# Editing an antibody against a bacterial DUF4258 protein

Target, a bacterial DUF4258 domain-containing protein: MYSAVLQRVRQKVRAGIYHLTQHAIEEMNHDDFFVEDLEHGIFSGKITERQKDLVTGEWKYVIIGNSTQKHKQIGVVLKEKHNVIIITVFWKVSK

Starting antibody Fv, VH and VL: VH: QVQLVQSGAEVKKPGASVKVSCKASGYTFTDFGMHWVRQAPGQGLEWMGYILPQIGHTKYNEKFRGKATMTSDTSASTAYMELSSLRSDDTAVYYCARLTFIPDLKDYWGQGTTVTVSS VL: DIVMTQSPSTLSASVGDRVTITCKASQDIDYYLAWYQQKPGKAPKLLISDASKLQSGVPSRFSGSGSGTEFTLTISSLQPDDFATYFCQQALSQPFTFGQGTKLEIK

Structure prediction before any mutation:
């Protein structure tokens, strides 16, 4: 269902056409989450859901991707506009 | 309205370094990566890499890793590329470019900076 | 690295001719291909992205086609302003490699 969105997002990320919110930067710093993790999550992951931003009415997409770290998956919440806006990042602990 | 203006031509001796600047205007500098492309005299184009100015993240063509260092100053809306340990085969025109690869977004190119390395 | 190979390297043609330039990728790049025009002393100018999408302000005599590994740029009726060097560039994966160029000369 979301394959076209994911393809466009990946293309923009390959070209450096993305922007991190202040919140995403703070999450990365707090959790030792690096840009390489963000990019790997986007390129290896799947869109698992979309959420409507209640303020803007725009769609946000949640990507869950692989990690080289044991017991962790990479989580990324983003919007696609003229660029990709990275809203939140997180480590997802898997069992 | 978007404009990329590069620093002027440079003549250098082998072993020196050079830092080329690319000042951007007409758009939000931190929204797009700044790419660098080189063209040796009479030759084709080579993609060197990009910087994401918001956070200083860089991607290099491995051919240029160790040769080129890409930085930016977001307060000045300016990207930089420094070439180290210059050799005569580094003689080229160096372009900064806002490449998008997206049909609905335009590319913009700087005018190019000629770097000449001669003894 | 994805190798992009253009043919011919040099093309001589007259005003009014239909010309075709071919770009071949060493692996499947889907439609992630751009075409550029470059005149001496100038930066490249983007003509076409996504293999076939004409950039705004580019004359309609320019068109692109292809997918996968083989792509063409066509100029349907050559004009004096079209004598230049043309490059393709793949946009699928880093490094974003260019073809070696095709110089279009007046016959």
């Amino acid at each position: 269902m979301y394959s076209a969105v994911l393809q466009r997002v990946r293309q923009k990320v390959r070209a450096g056409i993305y922007h991190l919110t202040q919140h995403a930067i703070e999450e990365m710093n707090h959790d030792d989450f690096f840009v390489e993790d963000l990019e790997h999550g986007i390129f290896s992951g799947k869109i698992t859901e979309r959420q409507k931003d209640l303020v803007t009415g725009e769609w946000k997409y949640v990507i869950i991707g692989n990690s080289t770290q044991k017991h962790k998956q990479i989580g990324v919440v983003l919007k696609e506009k003229h660029n990709v806006i990275i809203i939140t990042v997180f480590w997802k602990v898997s069992k | 309205q978007v404009q990329l203006v590069q620093s002027g031509a440079e003549v250098k001796k082998p072993g020196a370094s050079v830092k080329v600047s690319c000042k951007a205007s007409g758009y939000t500098f931190t929204d797009f990566g700044m790419h660098w492309v080189r063209q040796a005299p009479g030759q084709g184009l080579e993609w060197m890499g990009y910087i994401l100015p918001q956070i200083g993240h860089t991607k290099y063509n491995e051919k240029f890793r160790g040769k080129a260092t890409m930085t930016s100053d977001t307060s000045a809306s300016t990207a930089y590329m420094e070439l180290s340990s210059l050799r005569s085969d580094d003689t080229a025109v160096y372009y900064c470019a806002r490449l998008t690869f997206i049909p609905d977004l335009k590319d913009y190119w700087g005018q190019g900076t000629t770097v000449t390395v001669s003894s | 690295d994805i190798v992009m190979t253009q043919s011919p390297s040099t093309l001589s043609a007259s005003v009014g001719d239909r010309v075709t330039i071919t770009c071949k990728a060493s692996q499947d790049i889907d439609y992630y291909l751009a075409w550029y025009q470059q005149k001496p002393g100038k930066a490249p100018k983007l003509l076409i992205s996504d293999a076939s999408k004409l950039q705004s302000g580019v004359p309609s005599r320019f068109s692109g086609s292809g997918s996968g590994t083989e792509f063409t740029l066509t100029i349907s009726s050559l004009q004096p302003d079209d004598f230049a060097t043309y490059f393709c560039q793949q946009a699928l994966s880093q490094p974003f490699t260019f073809g070696q160029g095709t110089k279009l000369e007046i016959k």

The site centers on the target helix bearing Gln11, Lys12, Arg14 and Ala15, the loop at Gly16 and Ile17, and the strand from Tyr18 to Leu20. It also takes in helix residues Val35 and Glu39 and loop residues His82 and Asn83.

Numbering is sequential along each chain, and antibody residues are marked VH or VL. Each candidate is made from, and compared with, the working design, meaning the best so far. Nothing here was made or assayed; structures and outcomes alike are computed.

## VH K106E

Problem: VH Lys106, in CDR-H3, has no lasting contact with the target. What does reversing its charge do?

Solution: The candidate ranks better and becomes the working design. The glutamate makes no lasting contact either, though VH Asp31 gains a hydrogen bond to target His82. The benefit may be indirect, through loop shape or a charge better suited to the basic target helix.

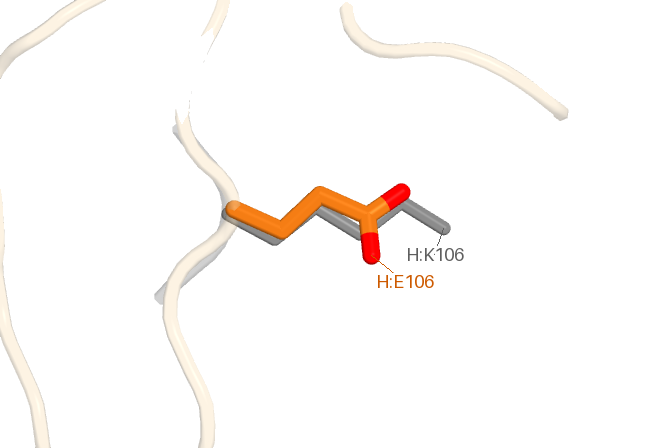
VH K106E, with the old side chain gray and the new one orange; target residues, blue in these close-ups, are too distant to be drawn here. Only one of the repeated predictions is pictured each time, with dashes for its possible hydrogen bonds; only those that persist from model to model count as bonds in the text.

## VH D104E

Problem: VH Asp104, also in CDR-H3, does not steadily touch the target. Does lengthening it by one methylene matter?

Solution: Predicted binding is weaker, so aspartate stays. Glutamate also finds no steady partner, and the contacts leave the loss unexplained.

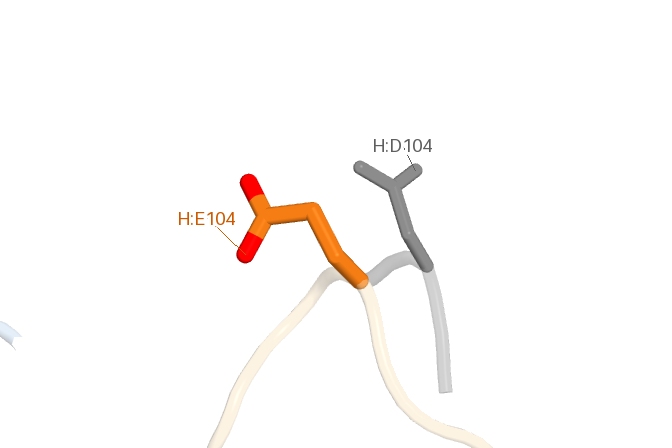
VH D104E, with no target residue near enough to draw.

## VH L52N

Problem: VH Leu52, in CDR-H2, rests against target Gly16 and Tyr18. How does polar asparagine fare here?

Solution: The edit is predicted to improve binding and is kept. VH Asn52 hydrogen-bonds to the backbone of target Tyr18. VH Ile55 now lies against that tyrosine and VH Asp31 against target His82, while VH Tyr50 loses its hydrogen bond to the target Arg14 backbone. The amide probably helps by satisfying a strand backbone group, which leucine's side chain cannot do.

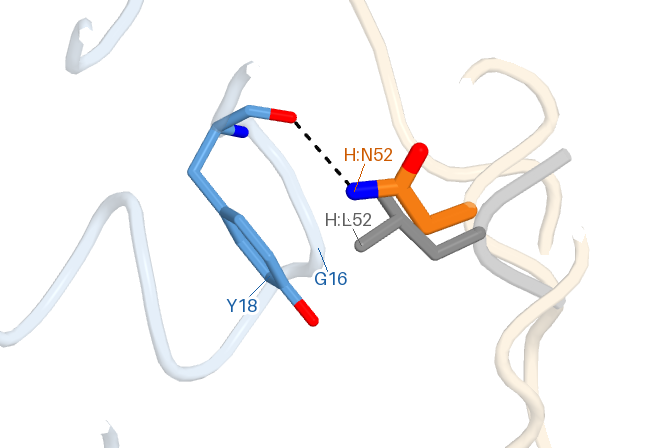
VH L52N beside target Gly16 and Tyr18.

## VH D104E with VH Asn52 in place

Problem: VH Asp104 still lacks a steady target contact. What does glutamate do in the updated working design?

Solution: This time the ranking is about the same, and aspartate again stays. Glutamate still engages nothing consistently, so the contacts do not show why the same edit fares differently in this background.

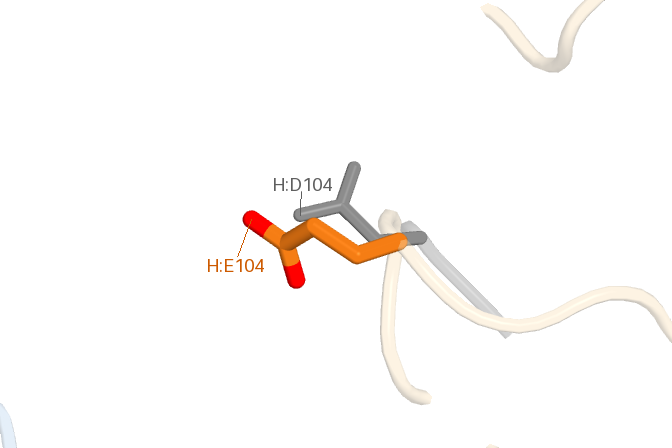
VH D104E, with no target residue within drawing range.

## VH H35I

Problem: VH His35, in CDR-H1, touches target Ala15 and hydrogen-bonds to its backbone. What happens with isoleucine?

Solution: The candidate ranks far worse and is dropped. Its binding position cannot be modelled with confidence, so new contacts are unknown. Isoleucine's side chain cannot hydrogen-bond, and its branched shape may fit poorly where the flat ring sits.

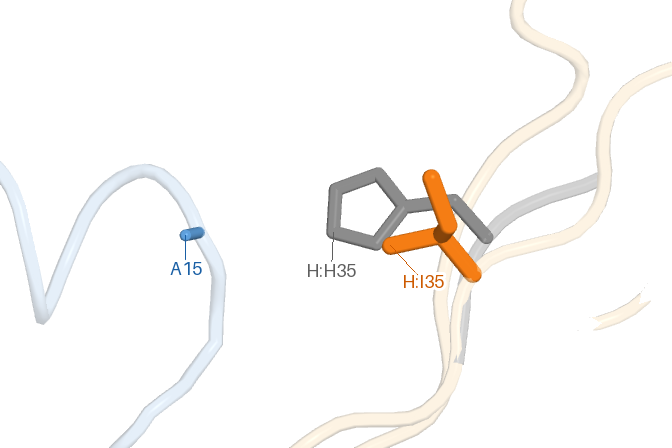
VH H35I beside target Ala15.

## VH D31W

Problem: VH Asp31, in CDR-H1, sits against target His82 and hydrogen-bonds to it. What is the effect of tryptophan?

Solution: Predicted binding is much weaker, and aspartate is retained. Tryptophan leans on target Asn83 instead, and neighboring VH Phe32 also loses touch with target His82. The bulky ring probably disrupts a polar fit that suits a small carboxylate.

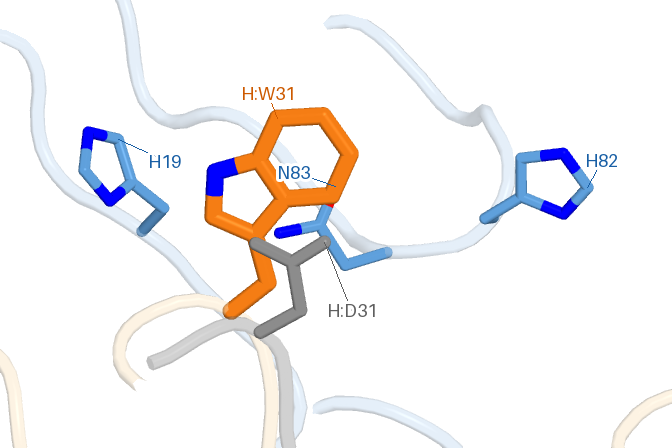
VH D31W with target His19, His82 and Asn83.

## VH I102Y

Problem: VH Ile102, in CDR-H3, lies along target Gln11 and Lys12. How does tyrosine compare?

Solution: It ranks worse and is not kept. Tyrosine preserves those contacts and reaches target Arg8, and the VH Phe101 backbone gains a hydrogen bond to target Gln11. However, VH Leu105 comes away from target His82. The larger ring may shift CDR-H3 at a cost the added contacts do not repay.

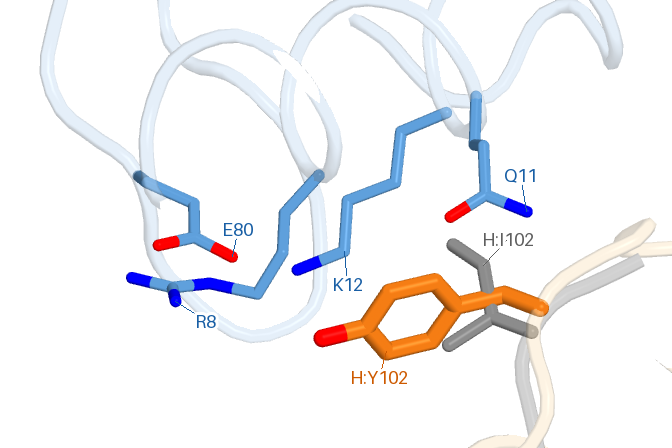
VH I102Y with target Arg8, Gln11, Lys12 and Glu80.

## VL F96I

Problem: VL Phe96, in CDR-L3, contacts target Arg14. What follows from swapping it for isoleucine?

Solution: Predicted binding is essentially unchanged, and phenylalanine stays. Isoleucine has no steady target contact and VH Leu105 leaves target His82, but VH Phe101 now meets target Arg14 and VH Ile102 reaches target Arg8. These gains may offset the losses.

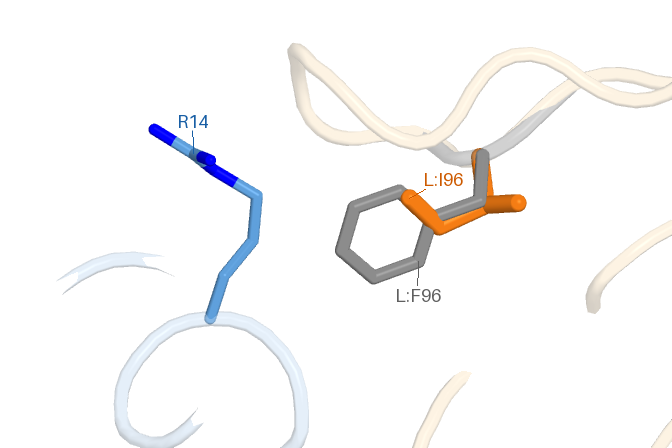
VL F96I beside target Arg14.

## VH Y50V and VH L105Y

Problem: VH Tyr50, in CDR-H2, covers target Ala15 and Gly16, while VH Leu105, in CDR-H3, touches target His82. What if the first becomes valine and the second tyrosine?

Solution: The pair is predicted to impair binding greatly and is discarded. VH Val50 only grazes target Arg14 and Ala15. VH Tyr105 stays against target His82 and adds a hydrogen bond to its backbone. Losing the aromatic cover over the helix end is a plausible cause, but neither edit is tried alone.

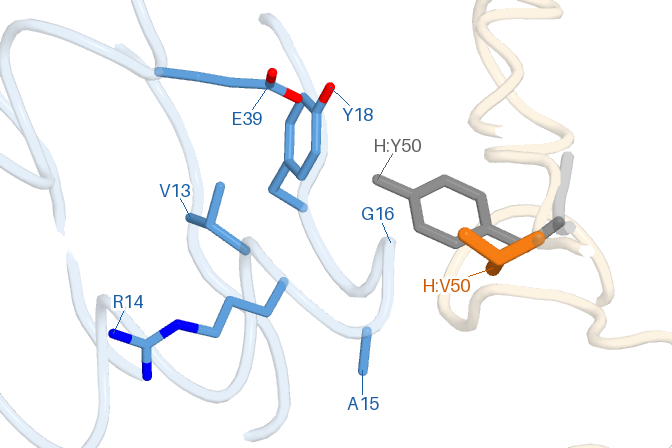
VH Y50V with target Val13, Arg14, Ala15, Gly16, Tyr18 and Glu39.

## VH I102S and VL Y32E

Problem: VH Ile102 touches target Gln11 and Lys12, and VL Tyr32, in CDR-L1, also rests on that glutamine. How do serine and glutamate, respectively, fare together?

Solution: Predicted binding is stronger, and both edits enter the working design. VL Glu32 keeps the contact with target Gln11, hydrogen-bonds to it and forms a salt bridge with target Arg14. VH Ser102 hardly reaches the helix. VH Phe101 settles against target Arg14 and VH Leu105 against target Lys12, while VL Gln94 loses its hydrogen bond to the target Arg14 backbone. The new charge pair is a likely contributor, though the edits cannot be credited separately.

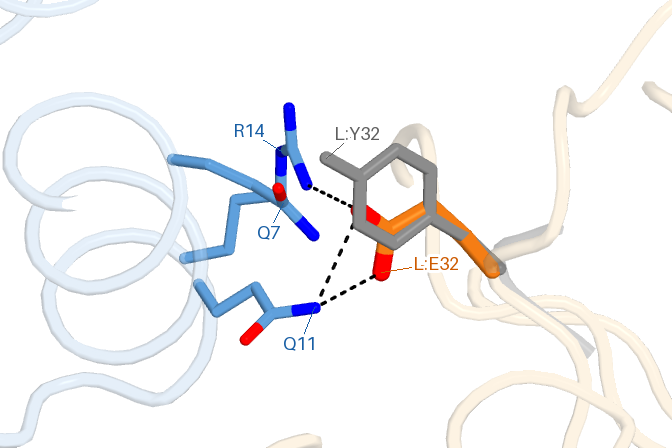
VL Y32E with target Gln7, Gln11 and Arg14.

## VH H35Y and VL Y31W

Problem: VH His35 touches target Ala15 and bonds to its backbone. VL Tyr31, in CDR-L1, touches and hydrogen-bonds to target Gln7. What do tyrosine and tryptophan do in their respective places?

Solution: This candidate ranks far worse, and neither edit is kept. VH Tyr35 still touches target Ala15 but bonds to the target Arg14 backbone instead. VL Trp31 meets target Gln7 without a hydrogen bond. VH Asp31 loses target His82 and VH Tyr50 loses target Ala15, although new hydrogen bonds join VH Gln54 to target His19 and the VL Ala91 backbone to target Arg14. Either larger ring may push the interface out of alignment.

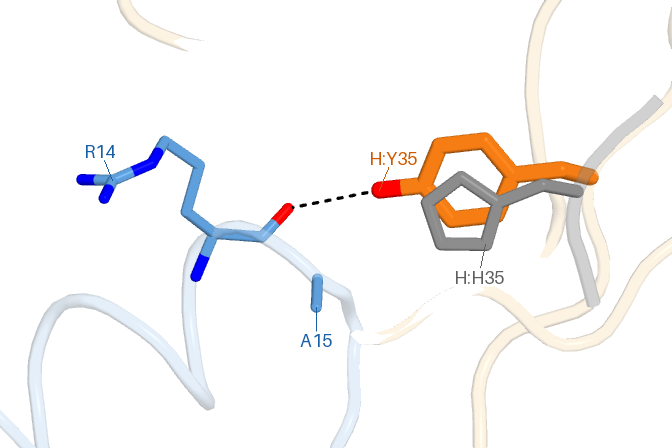
VH H35Y beside target Arg14 and Ala15.

## VH H57R and VH S102I

Problem: VH His57, in CDR-H2, contacts target Val35, and VH Ser102 just brushes target Gln11 and Lys12. What comes of placing arginine at the first and restoring isoleucine at the second?

Solution: Together they are predicted to impair binding, so the working design stands. VH Arg57 lies against target Val35 and Glu36 and forms salt bridges with target Glu36 and Glu39. VH Ile102 regains its helix contacts, and VH Tyr50 and VL Gln94 bond to the target Arg14 backbone again. However, VH Phe101 loses target Arg14 and VH Leu105 loses target Lys12. The lost CDR-H3 packing may outweigh the salt bridges, which often add little when exposed to water.

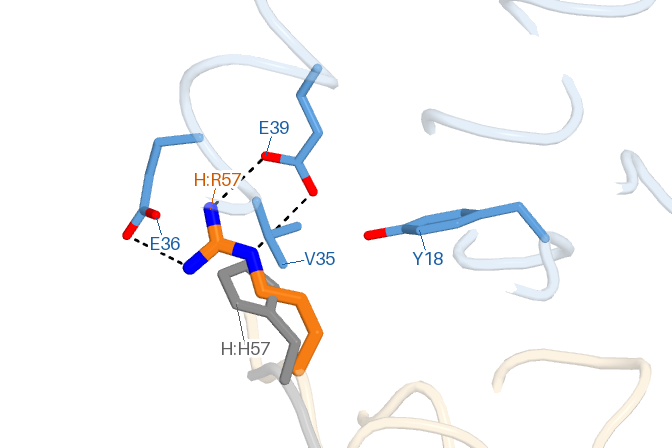
VH H57R with target Tyr18, Val35, Glu36 and Glu39.

## VH N52L and VH H57R

Problem: VH Asn52 bonds to the target Tyr18 backbone, and VH His57 touches target Val35. What if the first reverts to leucine as the second becomes arginine?

Solution: The pair ranks worse and is set aside. Arginine makes the same salt bridges, while leucine touches target Tyr18 without the hydrogen bond. Among other shifts, VH Ile55 moves from target Tyr18 to Val35, and VH Phe101 trades its contact with target Arg14 for a backbone hydrogen bond to target Gln11. The result fits the earlier preference for asparagine, but arginine, never tried alone, may share the blame.

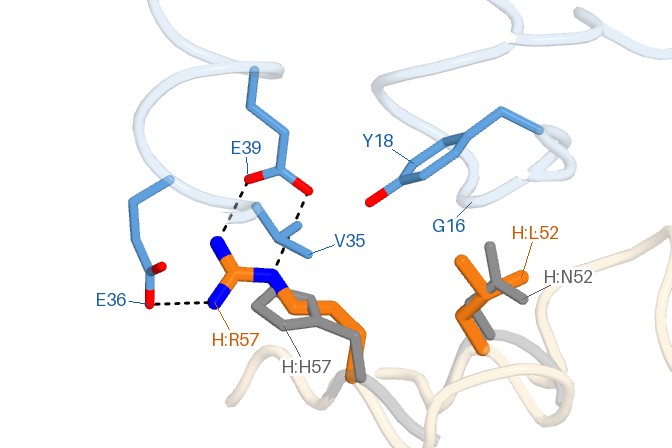
VH H57R and VH N52L with target Gly16, Tyr18, Val35, Glu36 and Glu39.

## VL E32D

Problem: VL Glu32 touches and hydrogen-bonds to target Gln11 and pairs with target Arg14. Does a shorter acid make a difference?

Solution: The candidate ranks about level, and glutamate stays. Aspartate keeps the hydrogen bond and salt bridge, losing only the close packing with target Gln11. This suggests that the carboxylate matters more than the length.

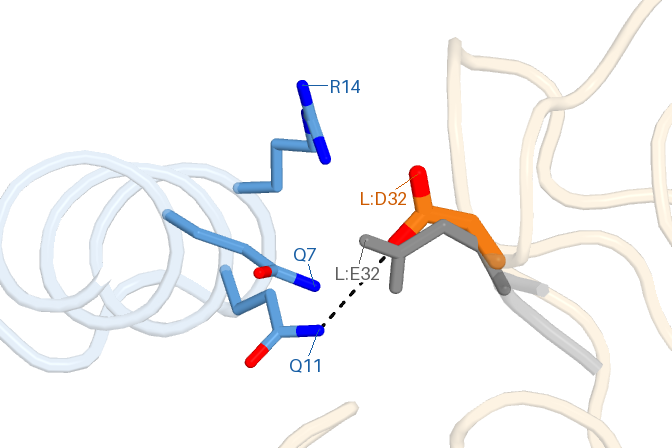
VL E32D with target Gln7, Gln11 and Arg14.

## VH F32Y and VH G33A

Problem: In CDR-H1, VH Phe32 lies against target Ile17 and His82, and VH Gly33 shares a backbone-to-backbone hydrogen bond with target Gly16. What do an added hydroxyl and an added methyl do?

Solution: Predicted binding is much the same, and neither edit is adopted. VH Tyr32 keeps the ring's contacts, while VH Ala33 touches target Gly16 without the hydrogen bond. The new packing may compensate, though opposing effects of the edits could also cancel.

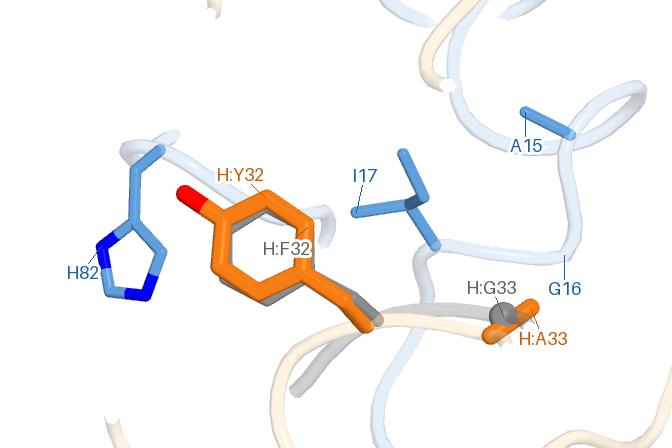
VH F32Y and VH G33A with target Ala15, Gly16, Ile17 and His82.

## The resulting design

The best design carries VH L52N, VH I102S, VH K106E and VL Y32E. It ranks far better than the start, and its interface is modelled with confidence.

Final sequence: VH: QVQLVQSGAEVKKPGASVKVSCKASGYTFTDFGMHWVRQAPGQGLEWMGYINPQIGHTKYNEKFRGKATMTSDTSASTAYMELSSLRSDDTAVYYCARLTFSPDLEDYWGQGTTVTVSS VL: DIVMTQSPSTLSASVGDRVTITCKASQDIDYELAWYQQKPGKAPKLLISDASKLQSGVPSRFSGSGSGTEFTLTISSLQPDDFATYFCQQALSQPFTFGQGTKLEIK

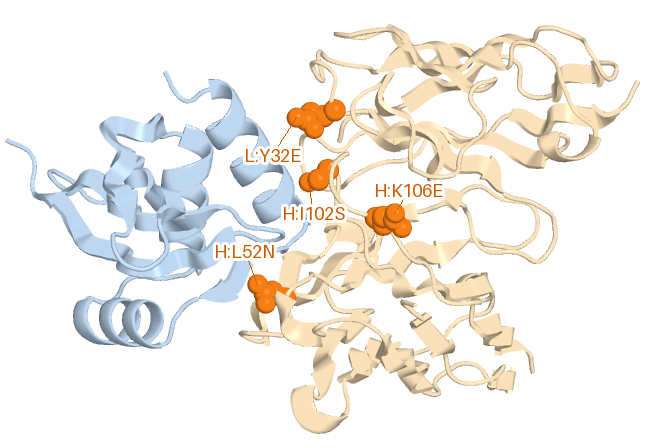
The whole final complex, with the target pale blue, the antibody pale orange and the side chains that differ from the start as orange spheres.

## What this target wants

The predictions favor compact polar side chains that meet the target's backbone: histidine at VH 35 for target Ala15, and asparagine at VH 52 for target Tyr18. They also favor a small acid at VH 31, facing target His82 and Asn83. At VL 32, glutamate and aspartate serve about equally against target Gln11 and Arg14, although the gain over tyrosine is seen only alongside serine at VH 102. Away from direct contact, glutamate is preferred to lysine at VH 106.

Around these polar contacts, the best model places aromatic rings at VH 32, 50 and 101 over the target stretch from Arg14 to Ile17, with VH Leu105 against target Lys12 and His82. The ring at VL 96 appears replaceable.

The predictions argue against tryptophan at VH 31, isoleucine at VH 35 and tyrosine at VH 102, and show no benefit from glutamate at VH 104. Tyrosine at VH 35 or 105, valine at VH 50, arginine at VH 57 and tryptophan at VL 31 are suspect, but only on evidence from paired edits. Overall, predicted binding favors preserving the fit around the target's helix end and His82 over reaching for extra contacts with larger side chains.